The target was the type III secretion system (T3SS) SseB-like protein from Actinomycetes.

Target sequence: MAWRTTTDIREFLDAAGGFLRARPVDNTMLLTEAAYLEAFPDARDQLHGWWTGGGAFLQAPGHAPIVSLLPDEAWEPLAELLPGIPQLGVDARSVPRARSAWPGLTERLRIAVCRARPQKPVVGGRARTATTDDRDLLVSWYHELMAANPGDPSDLAYVVDFPLTYGGLTLWEVDGVPTAMAGRTPVIGGVTRVGASHGVHSEAAFAAACAEAATHADEVLVLTTDEDCEPLFERVRLGPWTNQ

Starting nanobody, numbered sequentially: QVQLQESGGGLVQAGGSLRLSCAASGHTISINVVGWFRQAPGKEREFVGAIDSADGATSYADSVKDRFTISRDNAKNTVYLEMNNLKPEDTAVYYCAARVLLAVSGGDFARRRYWGQGTQVTVSS

Predicted structure:
Amino acid sequence: MAWRTTTDIREFLDAAGGFLRARPVDNTMLLTEAAYLEAFPDARDQLHGWWTGGGAFLQAPGHAPIVSLLPDEAWEPLAELLPGIPQLGVDARSVPRARSAWPGLTERLRIAVCRARPQKPVVGGRARTATTDDRDLLVSWYHELMAANPGDPSDLAYVVDFPLTYGGLTLWEVDGVPTAMAGRTPVIGGVTRVGASHGVHSEAAFAAACAEAATHADEVLVLTTDEDCEPLFERVRLGPWTNQ
Amino acid sequence: QVQLQESGGGLVQAGGSLRLSCAASGHTISINVVGWFRQAPGKEREFVGAIDSADGATSYADSVKDRFTISRDNAKNTVYLEMNNLKPEDTAVYYCAARVLLAVSGGDFARRRYWGQGTQVTVSS
């Protein structure tokens, strides 16, 4: 059993895609990140790998590696392959093994992955799917969203252009004027996540995006750090301990 | 990061009024919605009402509709909950919450709420 690596996302999907799609809820983040990299090729440094006994990691340009569930014996070889990484994304069930393999990393953030629940909008209006005609508006909102999230490596293609290719952006309109947007991932293995939202009626757009997603997917998921949902699973960001 | 401070709680007779304040500080530009919640002893926290950060649109739980009003003062980064015609069943610790988005790898965003510490409202009959 050994790790295999590649800088070629198509080779990664050929080798690991079956493993990832067998558990599309557990592997939703790796699957959608791989879909993005396939749709928007990027020459910058990246590294992806699979364990011949089952398991995968993906490291997009500028991002920490994200890792699937792995057999116990895969963790120490992974740490030898990825020495000195400053951050790592894992399933919460893997935290003890990952911390043993990288003793300098500690839990920095825990994210619950939950089923979206229906919500009624608090304001009147209607939803529609964004098209490329809306791109200038969406680009302006992307800049506002990123200004609120300094240090996030997500670029315009992640938030705007990729979702436009699969109808993944919902606009909320009042009297025909767009006031908010919300985005979802592509549907892969029946699973999508609704995450980005912005604008004066962002909660209405978010609720409408979840409703739209439910017409296309078997599972509509949301990410949260709140304790008000029963999570299907949790993801953990490991990073260096700091006493600052 | 966002910090929230509630104030204005206290003891009031049934039929009376109180105004709660929720002062926000820190990175307040990232706040999408400010909500009010309450928790009575032995019960789960429940939604009271919310105000959208941009246009001031409000919503309320049915139990408080027409008695409670949420407003804001953008210059002070403060949201208010005006509670009128108070009833003993309104007795609870009242919390304000600000919802923000936390960026996660790969264009993902997690929903995060920041909570105040709460202020006690007690309505005597």
């Amino acid at each position: 059993m050994a790790w295999r690596t590649t800088t070629d996302i198509r080779e990664f999907l050929d080798a690991a895609g079956g493993f990832l799609r067998a558990r599309p809820v557990d592997n939703t983040m790796l699957l959608t990140e791989a879909a993005y990299l396939e749709a928007f090729p990027d020459a910058r440094d990246q590294l992806h790998g699979w364990w011949t006994g089952g398991g995968a990691f993906l490291q997009a340009p500028g991002h920490a590696p994200i890792v699937s569930l792995l057999p116990d014996e895969a963790w120490e070889p992974l740490a030898e392959l990825l020495p000195g990484i400053p951050q790592l994304g894992v399933d919460a069930r893997s935290v003890p093994r990952a911390r043993s393999a990288w003793p300098g990393l500690t839990e920095r953030l825990r994210i619950a992955v939950c089923r979206a629940r229906p919500q009624k909008p608090v304001v009147g209006g209607r939803a529609r799917t964004a098209t490329t005609d809306d791109r200038d508006l969406l680009v302006s909102w992307y800049h506002e969203l990123m200004a609120a999230n300094p240090g996030d490596p997500s670029d315009l293609a992640y938030v705007v252009d990729f979702p436009l290719t699969y109808g993944g952006l919902t606009l909320w309109e009042v009297d025909g004027v767009p006031t908010a947007m919300a985005g979802r991932t592509p549907v892969i293995g029946g699973v999508t996540r609704v995450g980005a939202s912005h604008g004066v009626h962002s909660e209405a757009a978010f609720a409408a995006a979840c409703a739209e997603a439910a017409t296309h997917a078997d599972e509509v998921l949301v990410l949260t750090t709140d304790e008000d949902c029963e999570p299907l699973f949790e993801r953990v960001r490991l990073g260096p301990w700091t006493n600052q | 990061q966002v910090q929230l401070q509630e104030s204005g709680g206290g003891l009031v007779q049934a039929g009376g009024s109180l105004r709660l304040s929720c002062a926000a500080s820190g990175h307040t530009i990232s706040i999408n919605v400010v909500g009010w919640f309450r928790q009575a002893p032995g019960k789960e926290r429940e939604f009271v009402g919310a105000i959208d950060s941009a246009d001031g649109a409000t919503s309320y739980a049915d139990s408080v509709k027409d008695r409670f009003t949420i407003s804001r003062d953008n210059a002070k980064n403060t949201v208010y909950l005006e509670m009128n015609n108070l009833k003993p069943e309104d007795t609870a610790v009242y919390y304000c919450a600000a919802r923000v988005l936390l960026a996660v790898s790969g264009g993902d965003f997690a929903r995060r709420r920041y909570w105040g510490q709460g202020t006690q409202v007690t309505v005597s009959s």

Every structure and binding outcome here came from computation rather than experiment.

## Trial 1: D52→F + G106→N

The nanobody's D52 (CDR2) rested against target V200, while G106 (CDR3) made a backbone hydrogen bond to target H63. Predicted binding was far stronger, and the variant became the incumbent. F52 covered target H198, G199 and V200, and N106 hydrogen-bonded to target E33, H63 and D155. Both broader packing and an amide suited to polar neighbours probably helped.

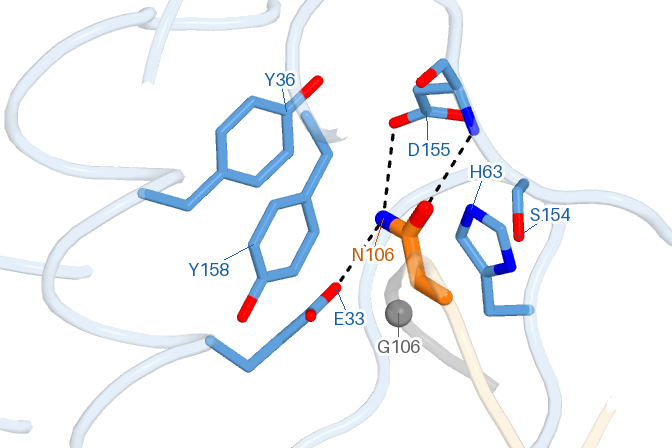
G106→N with target E33, H63, D155 and Y158 (old residue gray, new orange, target blue). The close-ups each come from a single predicted structure, whose polar contacts are dashed; the text counts only contacts that most of the models share.

## Trial 2: F52→H + N106→G

These substitutions replaced the ring lying along target H198 to V200 and the amide bonded to target E33, H63 and D155. The variant underperformed in silico. H52 kept only target V200, and G106 only a backbone bond to target H63, so either loss could be responsible.

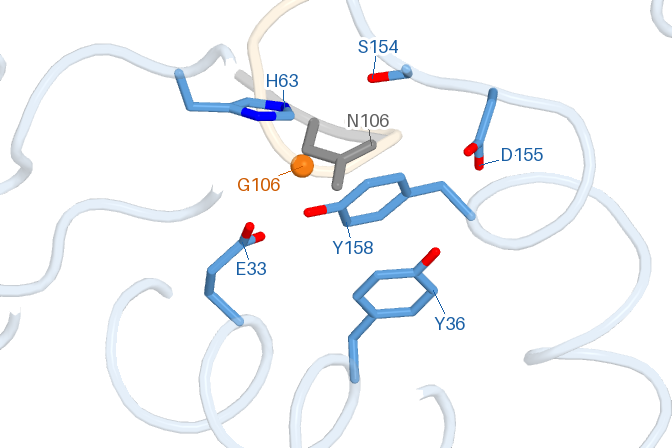
N106→G with target E33, H63 and D155.

## Trial 3: S30→D + N106→K

S30 (CDR1) grazed target A148, and N106 held its hydrogen-bond network. The pair was predicted to weaken binding greatly. K106 formed a salt bridge with target D155 but approached target R44, suggesting charge repulsion. D30 remained peripheral.

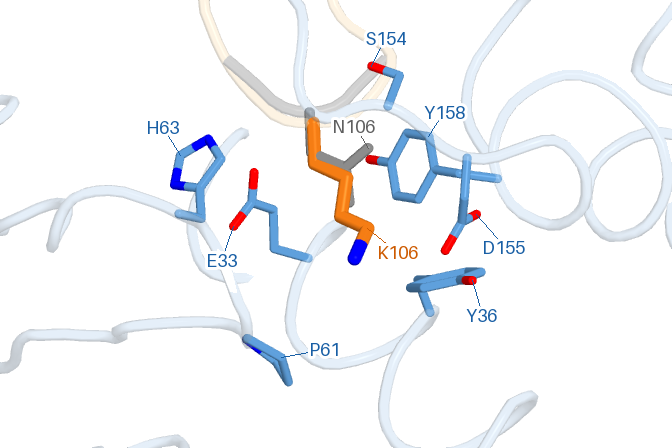
N106→K with target E33, Y36, H63 and D155.

## Trial 4: S105→R + R111→W

In CDR3, S105 brushed target M29 and S154. R111 paired with target E203, leaned on F206 and bonded through its backbone to target L223, T224 and T225. The variant came out far behind in the prediction. R105 gained a salt bridge to target E33, W111 lost the one to E203, and the binder's F47 and F52 lost packing. The larger side chains may have shifted the nanobody's seating.

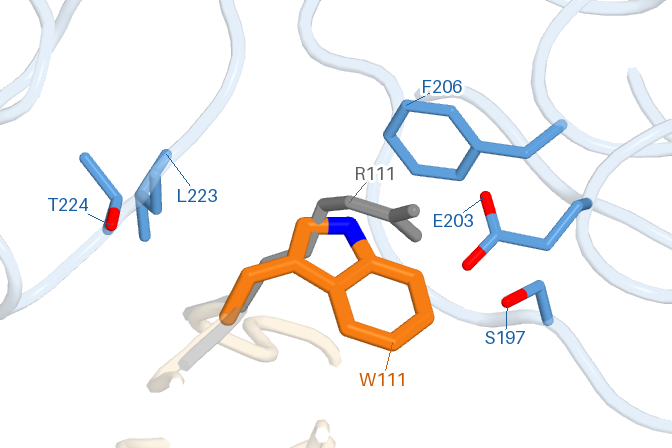
R111→W with target E203, F206 and L223.

## Trial 5: V33→I + N106→G + R112→Y

V33 (CDR1) lay at the edge of target G199 and S202, N106 occupied its polar site, and R112 (CDR3) hydrogen-bonded to target T225. Predicted binding was much weaker. The complex could not be modelled reliably, leaving no contacts to explain why.

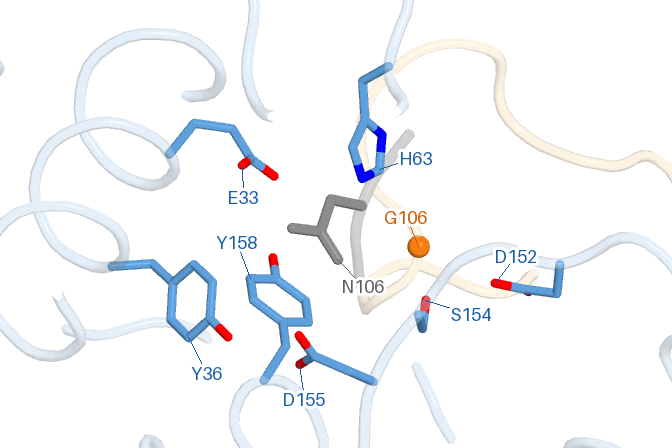
N106→G with target E33, H63 and Y158.

## Trial 6: I29→S + V104→T + N106→G

I29 (CDR1) skimmed target A148, V104 (CDR3) nestled against target I111 and L223, and N106 linked its polar partners. This combination underperformed badly in silico. T104 retained only target I111, and G106 made just glancing contacts. The missing amide and reduced hydrophobic packing were both plausible costs.

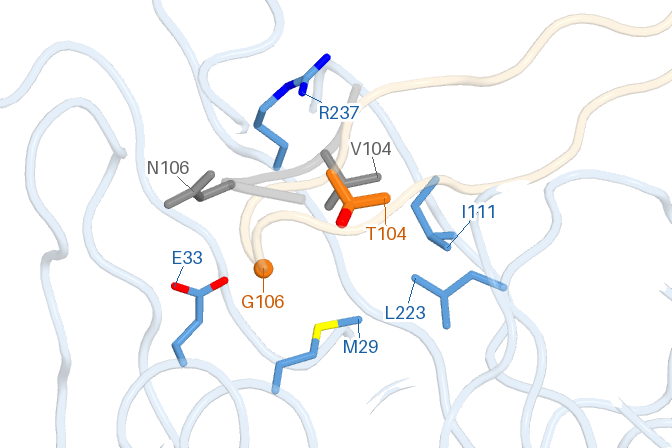
V104→T + N106→G with target E33, I111 and L223, the old binder superimposed on the new pose.

## Trial 7: V33→S + R99→I

V33 made only marginal contact, whereas R99 (CDR3) hydrogen-bonded to target S202 and formed a salt bridge with target E203. The substitutions were predicted to weaken binding. S33 had no stable partner, and I99 merely lay against target E203. Leaving that carboxylate beside a hydrocarbon was probably unfavorable.

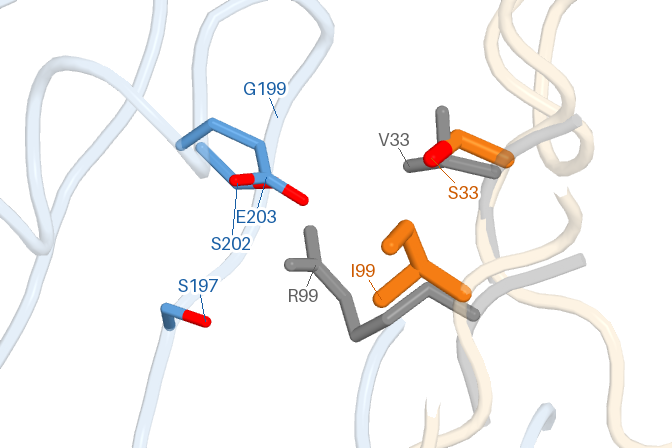
V33→S + R99→I with target G199, S202 and E203.

## Trial 8: A57→G + V104→D + N106→G

A57 (CDR2) touched target V200, V104 met target I111 and L223, and N106 supplied its hydrogen bonds. The prediction placed the variant far behind the incumbent. Both glycines scarcely reached the target, while D104 sat against target M29 and I111. A charge among hydrophobic side chains likely compounded the lost contacts.

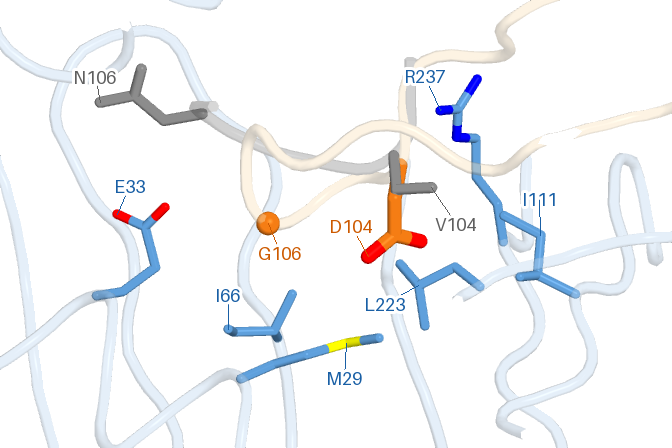
V104→D + N106→G with target M29, E33 and I111, the old binder overlaid on the new pose.

## Trial 9: A54→K + R111→L

A54 (CDR2) hardly reached target E144, and R111 combined backbone bonds with side-chain contacts to target E203 and F206. The variant outperformed the incumbent in silico and replaced it. K54 packed against target E144, perhaps aided by opposite charge, and the binder's R99 and L101 gained hydrogen bonds to target S197 and N149, respectively. L111 kept only the backbone bonds, suggesting that the arginine's salt bridge was dispensable.

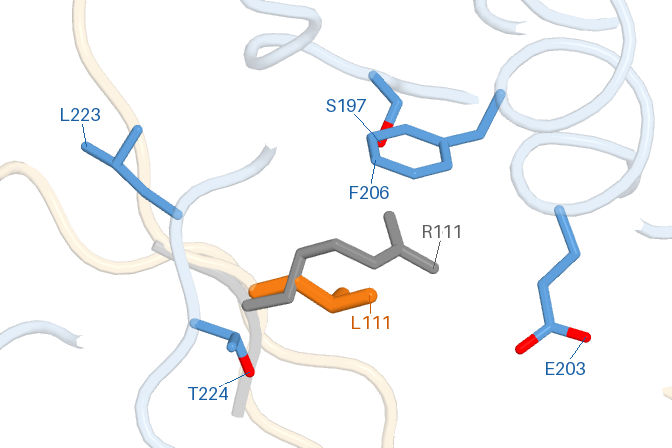
R111→L with target E203, F206, L223 and T224.

## Trial 10: K54→H + N106→T + A110→T

K54 contacted target E144, N106 held its network, and A110 (CDR3) fitted against target I111, L223 and T224. Predicted binding became far weaker. No dependable pose emerged, so the cause remained unresolved.

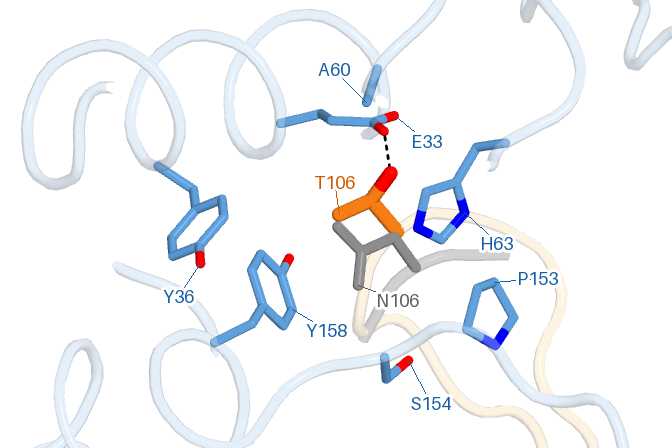
N106→T with target E33, Y36 and H63.

## Trial 11: A103→K + A110→M

In CDR3, A103 abutted target D152, and A110 sat on target I111, L223 and T224. The pair came out behind in the prediction. K103 reached target M146, N149 and P153 and bonded to the backbone of D152, while M110 added target T225. These extra contacts did not explain the decline.

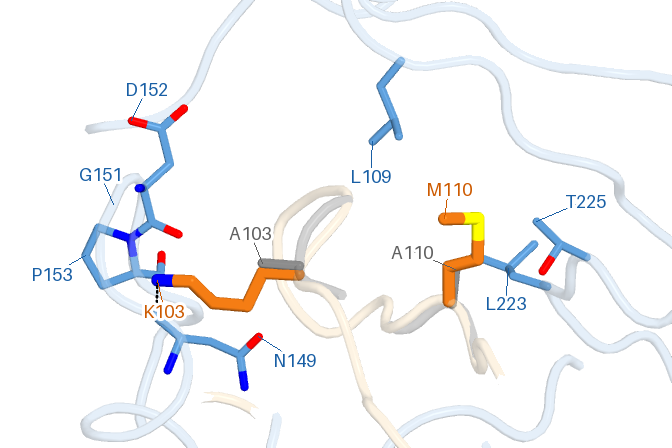
A103→K + A110→M with target N149, D152, L223 and T225.

## Trial 12: A57→Q + L102→F

A57 rested on target V200, and L102 (CDR3) lightly touched target L109, N149 and T225. Predicted binding was essentially unchanged, and the incumbent stayed. Q57 kept the same partner, while F102 packed against target L109, I111 and T225. Both positions apparently tolerated added bulk.

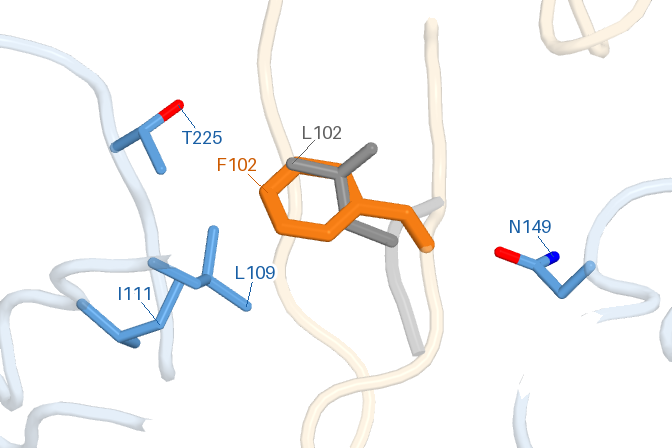
L102→F with target L109, I111 and T225.

## Trial 13: D55→N + L101→N + S105→W

D55 (CDR2) had no consistent partner, L101 (CDR3) contacted target L145, N149 and S197, and S105 grazed target S154. The substitutions were predicted to strengthen binding, giving a new incumbent. W105 spread over target I66, L88, G89 and R237, N101 hydrogen-bonded to the backbone of target S197, and N55 remained unengaged. An indole covering a largely nonpolar patch plausibly helped, though its contribution was not isolated.

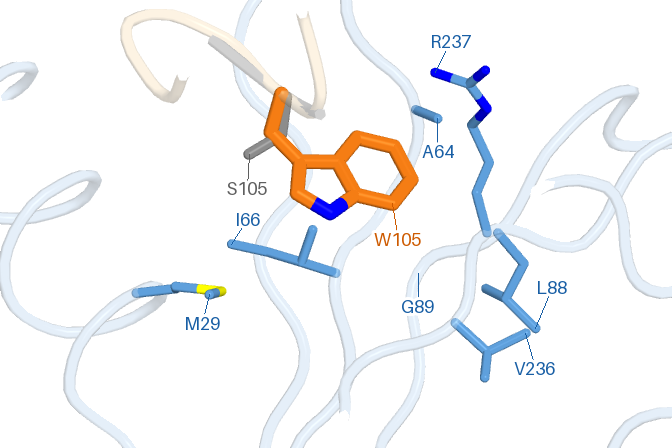
S105→W with target I66, L88, G89 and R237.

## Trial 14: S30→W + V33→R

In CDR1, S30 bordered target A148, and V33 brushed target G199, V200 and S202. The variant underperformed by a wide margin in silico. W30 found no steady contact, while R33 bonded to target G199, V200, S202 and E203. The binder's N32 and A103 lost hydrogen bonds, which may have outweighed those gains.

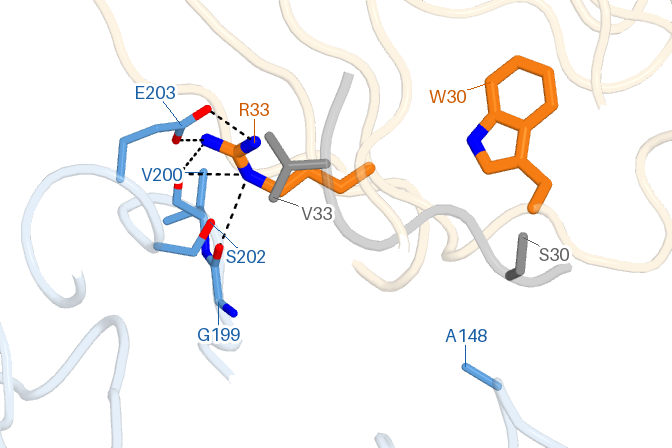
S30→W + V33→R with target A148, G199, S202 and E203.

## What the predictions favor

The best design came from trial 13 and carried D52→F + A54→K + D55→N + L101→N + S105→W + G106→N + R111→L. Its predicted binding was far stronger than the starting nanobody's, with a confidently modelled interface.

Final sequence: QVQLQESGGGLVQAGGSLRLSCAASGHTISINVVGWFRQAPGKEREFVGAIFSKNGATSYADSVKDRFTISRDNAKNTVYLEMNNLKPEDTAVYYCAARVNLAVWNGDFALRRYWGQGTQVTVSS

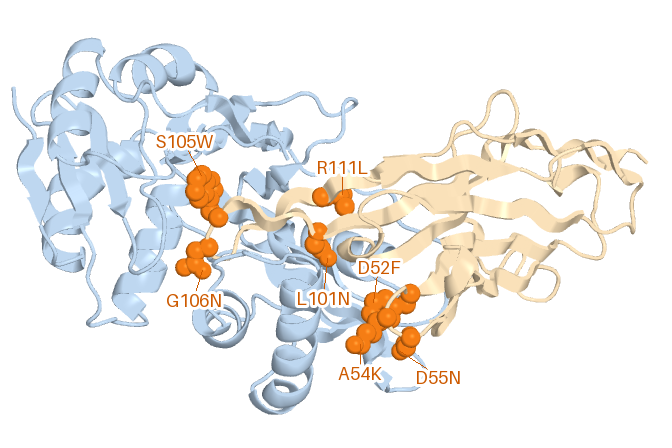
The final complex, with the target pale blue, the binder pale orange and the substituted side chains as orange spheres.

The predictions favor an interface carried by CDR3, with asparagine at binder position 106 facing target E33, H63 and D155. Every trial replacing it fell behind, although always alongside other substitutions. They also favor aromatics at 52 and 105, arginine at 99 opposite target E203, and small nonpolar residues at 103, 104 and 110. Position 111 bonds through its backbone to target L223 to T225 and accepts leucine. Binder D108, paired with target R193, and F109, against target M146 and A196, were never varied.

With the same caveat about combined substitutions, the predictions discourage glycine, lysine or threonine at 106, polar residues at 104, and bulkier ones at 33, 103 or 110, even when these add contacts.